# Reading a nanobody interface on a Bacillus DUF4352 protein

A leucine in one strand of this target offers a binder two things: a greasy side chain to lean against and a backbone open to hydrogen bonding. The target is a DUF4352 domain-containing protein from Bacillus, and the binder is a 112-residue nanobody. Every structure and binding effect here is computed, and none is measured.

Target sequence: MFKVLDVAVYNRQEEPITLNSNNFKLIDGTGREYHISNESQLVLKAANTATFKFGVLNPNENSEGNIVFDIPKNTQGLTLKVSGDMLDKGIELKVE

Starting nanobody: EVQLVESGGGLVQAGGSLRLSCVASGIGSRLYSMAWYRQPPGNERDWVATIIGRSTDYADSVKGRFTVSRDNAKNTLYLQMNSLEPEDTATYYCWDAIRQIWGQGTLVTVSS

The predicted pose of the binder on its target:
Amino acid sequence: MFKVLDVAVYNRQEEPITLNSNNFKLIDGTGREYHISNESQLVLKAANTATFKFGVLNPNENSEGNIVFDIPKNTQGLTLKVSGDMLDKGIELKVE
Amino acid sequence: EVQLVESGGGLVQAGGSLRLSCVASGIGSRLYSMAWYRQPPGNERDWVATIIGRSTDYADSVKGRFTVSRDNAKNTLYLQMNSLEPEDTATYYCWDAIRQIWGQGTLVTVSS
């Protein structure tokens, strides 16, 4: 089952940050972690879908788009966890 | 410095309704990945509901009776609980998955 989240990250820090797929994880109710499906991200990009752009994010810039997780059906208790060093200071996150 | 404070718990008769609030203090960011858990007396903490962005999901035992919602302008997460049953008696906690913090809990007691 694919779980798709529309995510925006705004860099309010004075320095560039690097965003990579390991910065985003889904955690289920038993504590199991799920990573972004790199294969599904490539399919979305090839289909000209608004796919989240990883890489360097300069001060006062934002990156927005879809991230995709491939998770078992019937998975419950999902929450989105974001790397703590990315959220430390001056990084704003929006999820739709 | 960032705290979650639940409120709205209390004693209610079966069939009644309550609305729980979870207010985030000291937060500049929105409440985008949040959950409600509950801990019945003498039991482990159980998942109740999740909200991630606009996506919601519920435990089977509360689906159709409970509604999770969020007001980002007030930095407040809500849990609307309808058709309460004695089995819903528990301490209810909010969980901020982004910041990895729990609230202090609010007690809900449902009498028959």

That leucine is target L80. Numbering runs sequentially along each chain and follows no antibody scheme. All mutations are in the binder, and each mutant is built on and compared with the reference, the best design so far.

## Around the L80 strand

Problem: In CDR2, T50 hydrogen-bonds to the backbone of target L78, and S55 to target K3. Is T50R with S55F predicted to be affinity-enhancing, affinity-reducing or affinity-neutral?

Solution: Strongly affinity-reducing, with no reliable binding mode predicted. Both mutations trade a small hydroxyl side chain for bulk, so either could be responsible.

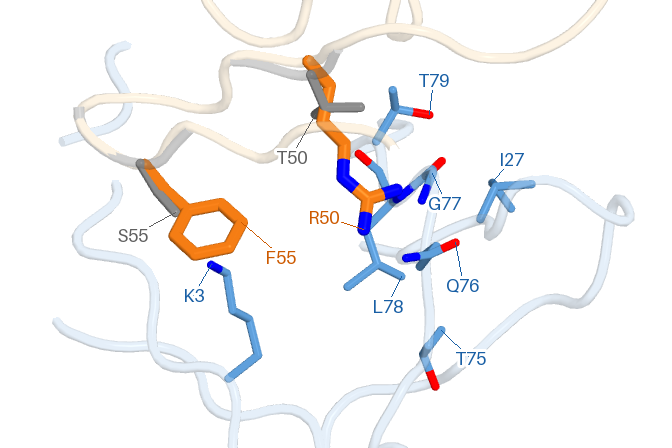
T50R and S55F overlaid on the reference pose near target K3 and L78, with old side chains gray, new ones orange and target residues blue. Here and below, any dashes link polar atoms that lie close in one sampled model; the text goes by what most predictions agree on, which may be fewer bonds.

Problem: S33, in CDR1, touches target L80 and hydrogen-bonds to its backbone. Would S33T be predicted to bind more weakly than the reference, or more strongly?

Solution: Much more weakly, most likely, as the complex no longer models convincingly. Threonine keeps the hydroxyl, but its extra methyl may spoil the bonding geometry.

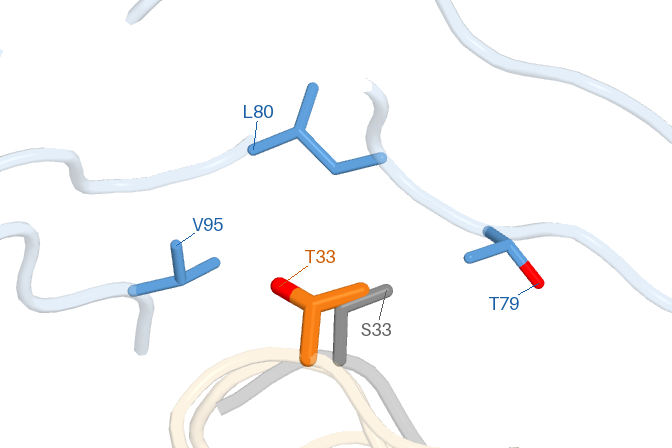
S33T beside target T79, L80 and V95.

Problem: In CDR2, I52 rests against target L5, L78 and T79, while G53 grazes target V95 and E96. What affinity change is expected for I52L with G53V?

Solution: A large decrease, leaving no trustworthy pose. Valine adds bulk and restricts the loop, but this mutant alone cannot separate the two mutations.

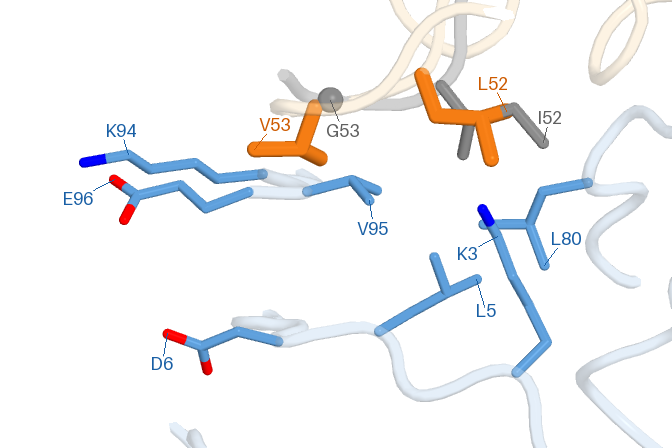
I52L and G53V overlaid on the reference pose near target L5, V95 and E96.

Problem: Return to S33 and its bond to the target L80 backbone. Is S33N predicted to be harmful or helpful?

Solution: Very harmful, apparently, with the docking left uncertain. Asparagine can hydrogen-bond, but its longer reach probably fits this spot poorly.

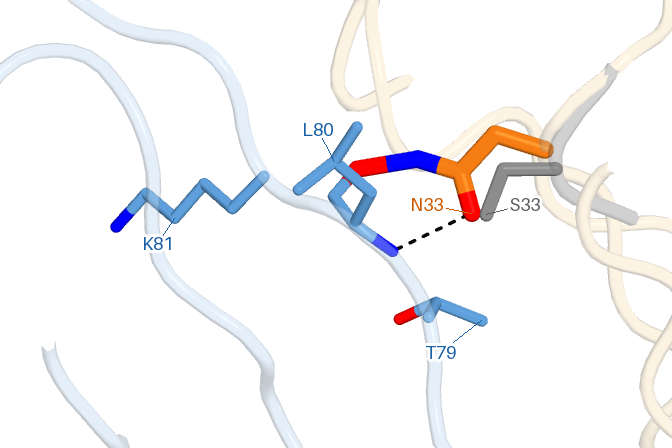
S33N beside target T79, L80 and K81.

Problem: A97, in CDR3, lies against target T79. Categorise the predicted effect of A97S on affinity.

Solution: Affinity-enhancing. Serine keeps the T79 contact and adds a hydrogen bond to the target L80 backbone, which likely explains the gain. A97S enters the reference.

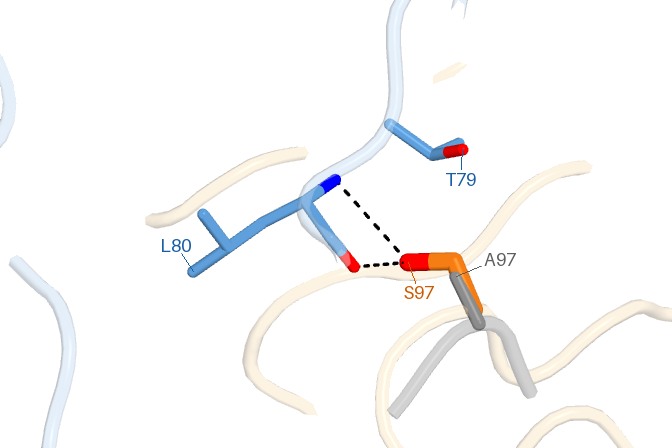
A97S beside target T79 and L80.

Problem: S97 now touches target T79 and bonds to the target L80 backbone. Would S97N be predicted to bind more weakly or more strongly?

Solution: Far more weakly, most likely, and no dependable pose emerges. A space that suits alanine and serine may be too tight for an amide.

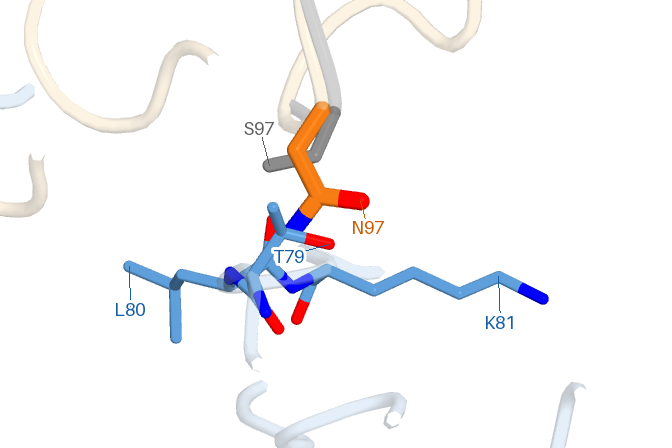
S97N overlaid on the reference pose near target T79, L80 and K81.

## CDR1, CDR2 and the neighbouring strands

Problem: Y32, in CDR1, covers target L93, K94 and V95, and I52 meets target L5, L78 and T79. What affinity change is expected for Y32V with I52W?

Solution: A steep decrease, with no credible complex. Tryptophan may overfill its space, or valine may leave the tyrosine's contacts unreplaced.

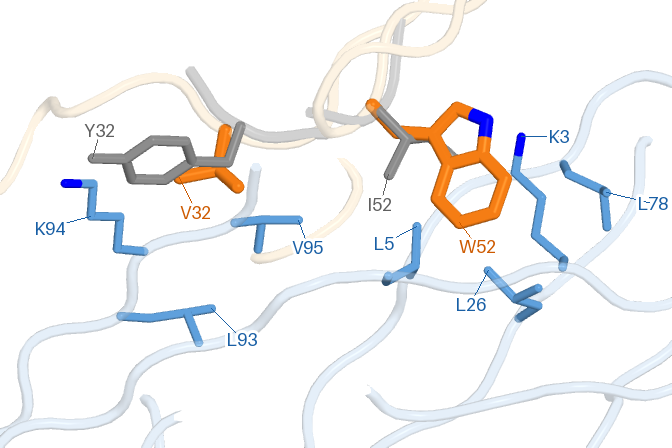
Y32V and I52W overlaid on the reference pose near target L5, L78 and L93 to V95.

Problem: S33 bonds to the target L80 backbone, while Y58, in CDR2, only brushes target Q76. Is S33L with Y58R predicted to be harmful or helpful?

Solution: Very harmful, apparently, and the binder has no clear placement. Leucine cannot supply serine's hydrogen bond, although Y58R may contribute too.

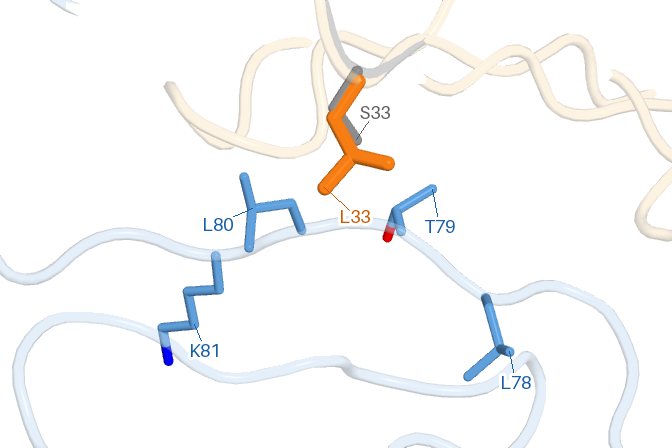
S33L overlaid on the reference pose near target L78 to K81.

Problem: S33R alone puts a long, charged side chain where serine meets target L80. Categorise its predicted effect on affinity.

Solution: Strongly affinity-reducing, without a reliable pose. Arginine is probably a poor match for a short backbone bond in largely hydrophobic surroundings.

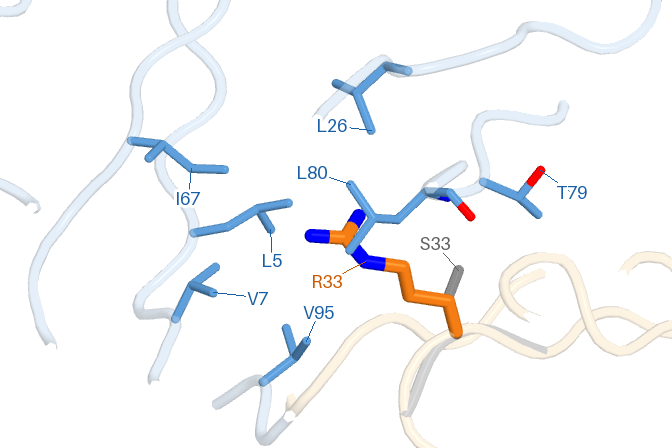
S33R overlaid on the reference pose near target L5, L26, L80 and V95.

Problem: I52 still touches target L5, L78 and T79. Would I52L alone be predicted to bind more weakly or more strongly?

Solution: More strongly, most likely, and I52L joins the reference. Leucine keeps target L5 and L78 but leaves T79. Binder W47 gains target G29, T50 touches target G77, and D57 bonds to the G77 backbone, while the T50 and S55 hydrogen bonds disappear.

The different branching seems to let the interface resettle. This casts suspicion on G53V in the earlier pair, though that mutant also lacked A97S.

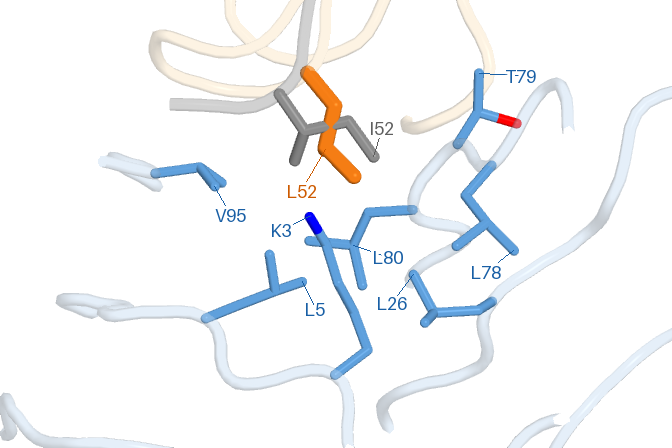
I52L among target L5, L78 and T79.

## CDR3 and the hydrophobic patch

Problem: S97 touches target T79 and bonds to the target L80 backbone. I98 pairs backbone to backbone with L80 and contacts target V82, L87 and L93. What affinity change is expected for S97T with I98V?

Solution: A decrease. Threonine keeps serine's contacts. Valine adds a backbone bond with target V82 but no longer reaches L87. Binder L52 regains target T79, and Y58 loses a backbone bond to target Q76. Reduced hydrophobic contact may be the cost, but neither mutation is isolated.

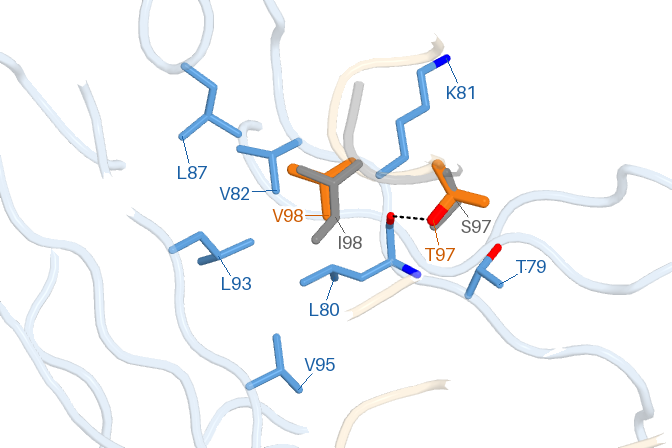
S97T and I98V near target T79, L80, V82, L87 and L93.

## The flanks, near L93 and G77

Problem: In CDR1, R30 has no lasting target contact, and Y32 lies over target L93 to V95. Is R30N with Y32D predicted to be harmful or helpful?

Solution: Helpful, apparently, and both are carried forward. N30 bonds to the target L93 backbone. D32 touches target K94 and V95 and bonds to the V95 backbone. Binder L52 also regains target T79, and D60 bonds to target Q76. Short polar side chains seem to suit this exposed backbone, though the credit belongs to the pair.

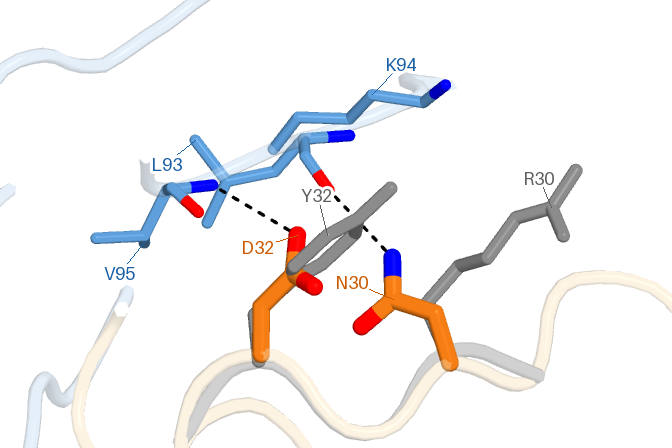
R30N and Y32D along target L93, K94 and V95.

Problem: L52 sits against target L5, L78 and T79. Categorise the predicted effect of L52R on affinity.

Solution: Strongly affinity-reducing, with no convincing pose. Burying a charge among leucines is probably costly.

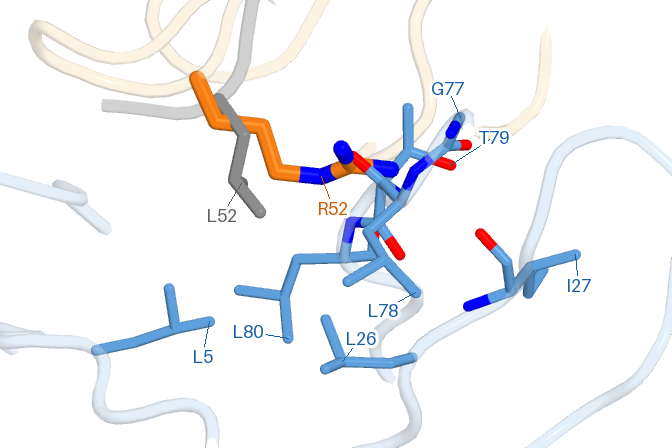
L52R overlaid on the reference pose near target L5, L26, L78 and T79.

Problem: T50 now touches target G77. Would T50Y be predicted to bind more weakly or more strongly?

Solution: Much more weakly, most likely. Tyrosine contacts target G77 and L78, and binder S55 recovers its bond to target K3. However, L52 loses target T79, D57 its bond to target G77, and Y58 its bond to target Q76. The ring may wedge CDR2 out of position.

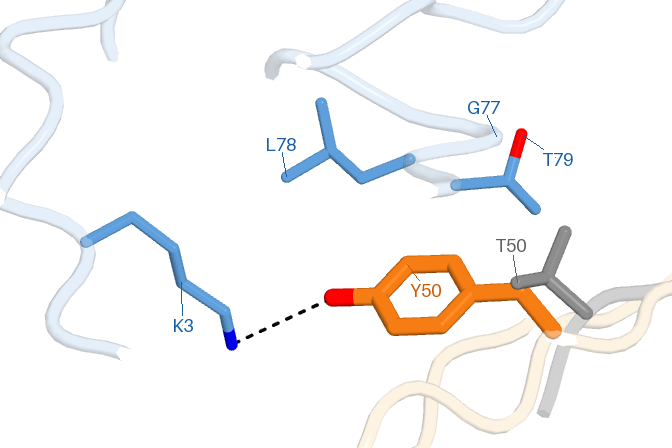
T50Y near target G77, L78 and T79.

Problem: G53 grazes target V95 and E96, while D57 touches target Q76 and bonds to the target G77 backbone. What affinity change is expected for G53E with D57E?

Solution: A large decrease. E53 contacts target L5, V95 and E96, and E57 adds a bond to the target L78 backbone, while Y58 loses its bond to target Q76. These contacts do not readily explain the drop. Repulsion from target E96 or lost glycine flexibility might.

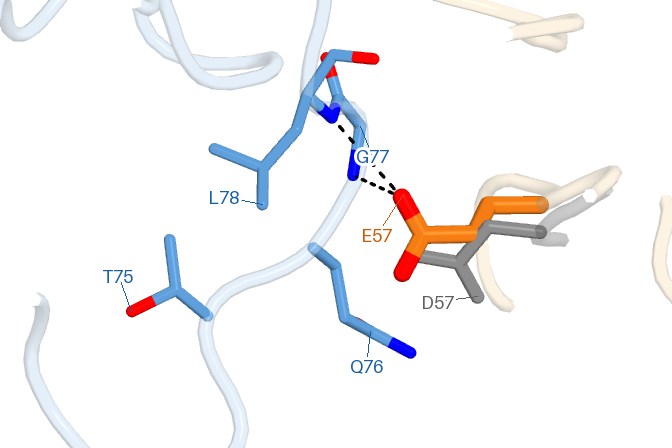
D57E beside target T75 to L78.

Problem: N30 bonds to the backbone of target L93, and S33 to that of target L80. Is N30Y with S33H predicted to be harmful or helpful?

Solution: Harmful, apparently. Y30 bonds to target E92 and touches E92 and K94, while H33 merely skims target L93. Binder L52 gains target V95, and Y58 loses its bond to target Q76. The new contacts probably fail to repay the backbone bonds lost at 30 and 33.

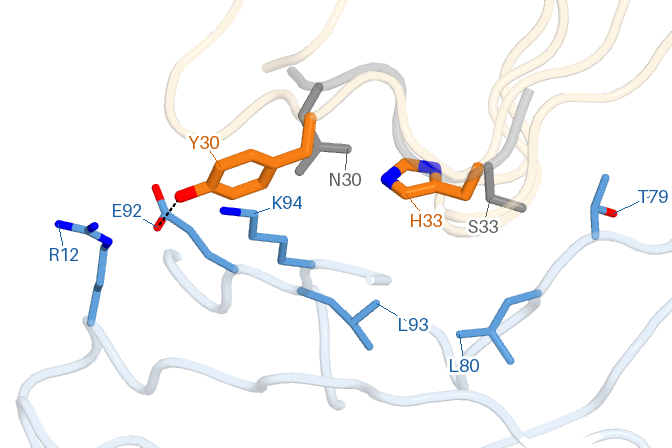
N30Y and S33H near target L80 and E92 to K94.

## The whole interface

The best design carries R30N, Y32D, I52L and A97S. Its interface is confidently modelled, and it is predicted to bind far better than the start.

Final nanobody: EVQLVESGGGLVQAGGSLRLSCVASGIGSNLDSMAWYRQPPGNERDWVATILGRSTDYADSVKGRFTVSRDNAKNTLYLQMNSLEPEDTATYYCWDSIRQIWGQGTLVTVSS

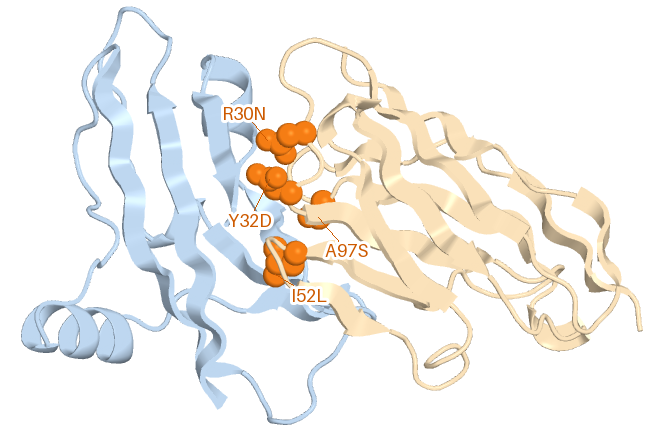
The final complex, with the target pale blue, the binder pale orange and the changed side chains as orange spheres.

The predictions favor short polar side chains that bond to the target's backbone: serines at binder positions 33 and 97 for target L80, and N30 with D32 for target L93 and V95. They also favor medium-sized hydrophobic residues, with L52 against target L5 and L78, and I98 reaching target V82, L87 and L93. Binder W47, T50, D57, Y58 and D60 hold the target's Q76–G77 loop, and Q100 rests against target K81.

They argue against replacing S33, adding bulk at 50 or 97, and putting arginine at 52. G53 is best kept too, although it changes only in paired mutants. On this target, extra contacts alone do not ensure better predicted binding.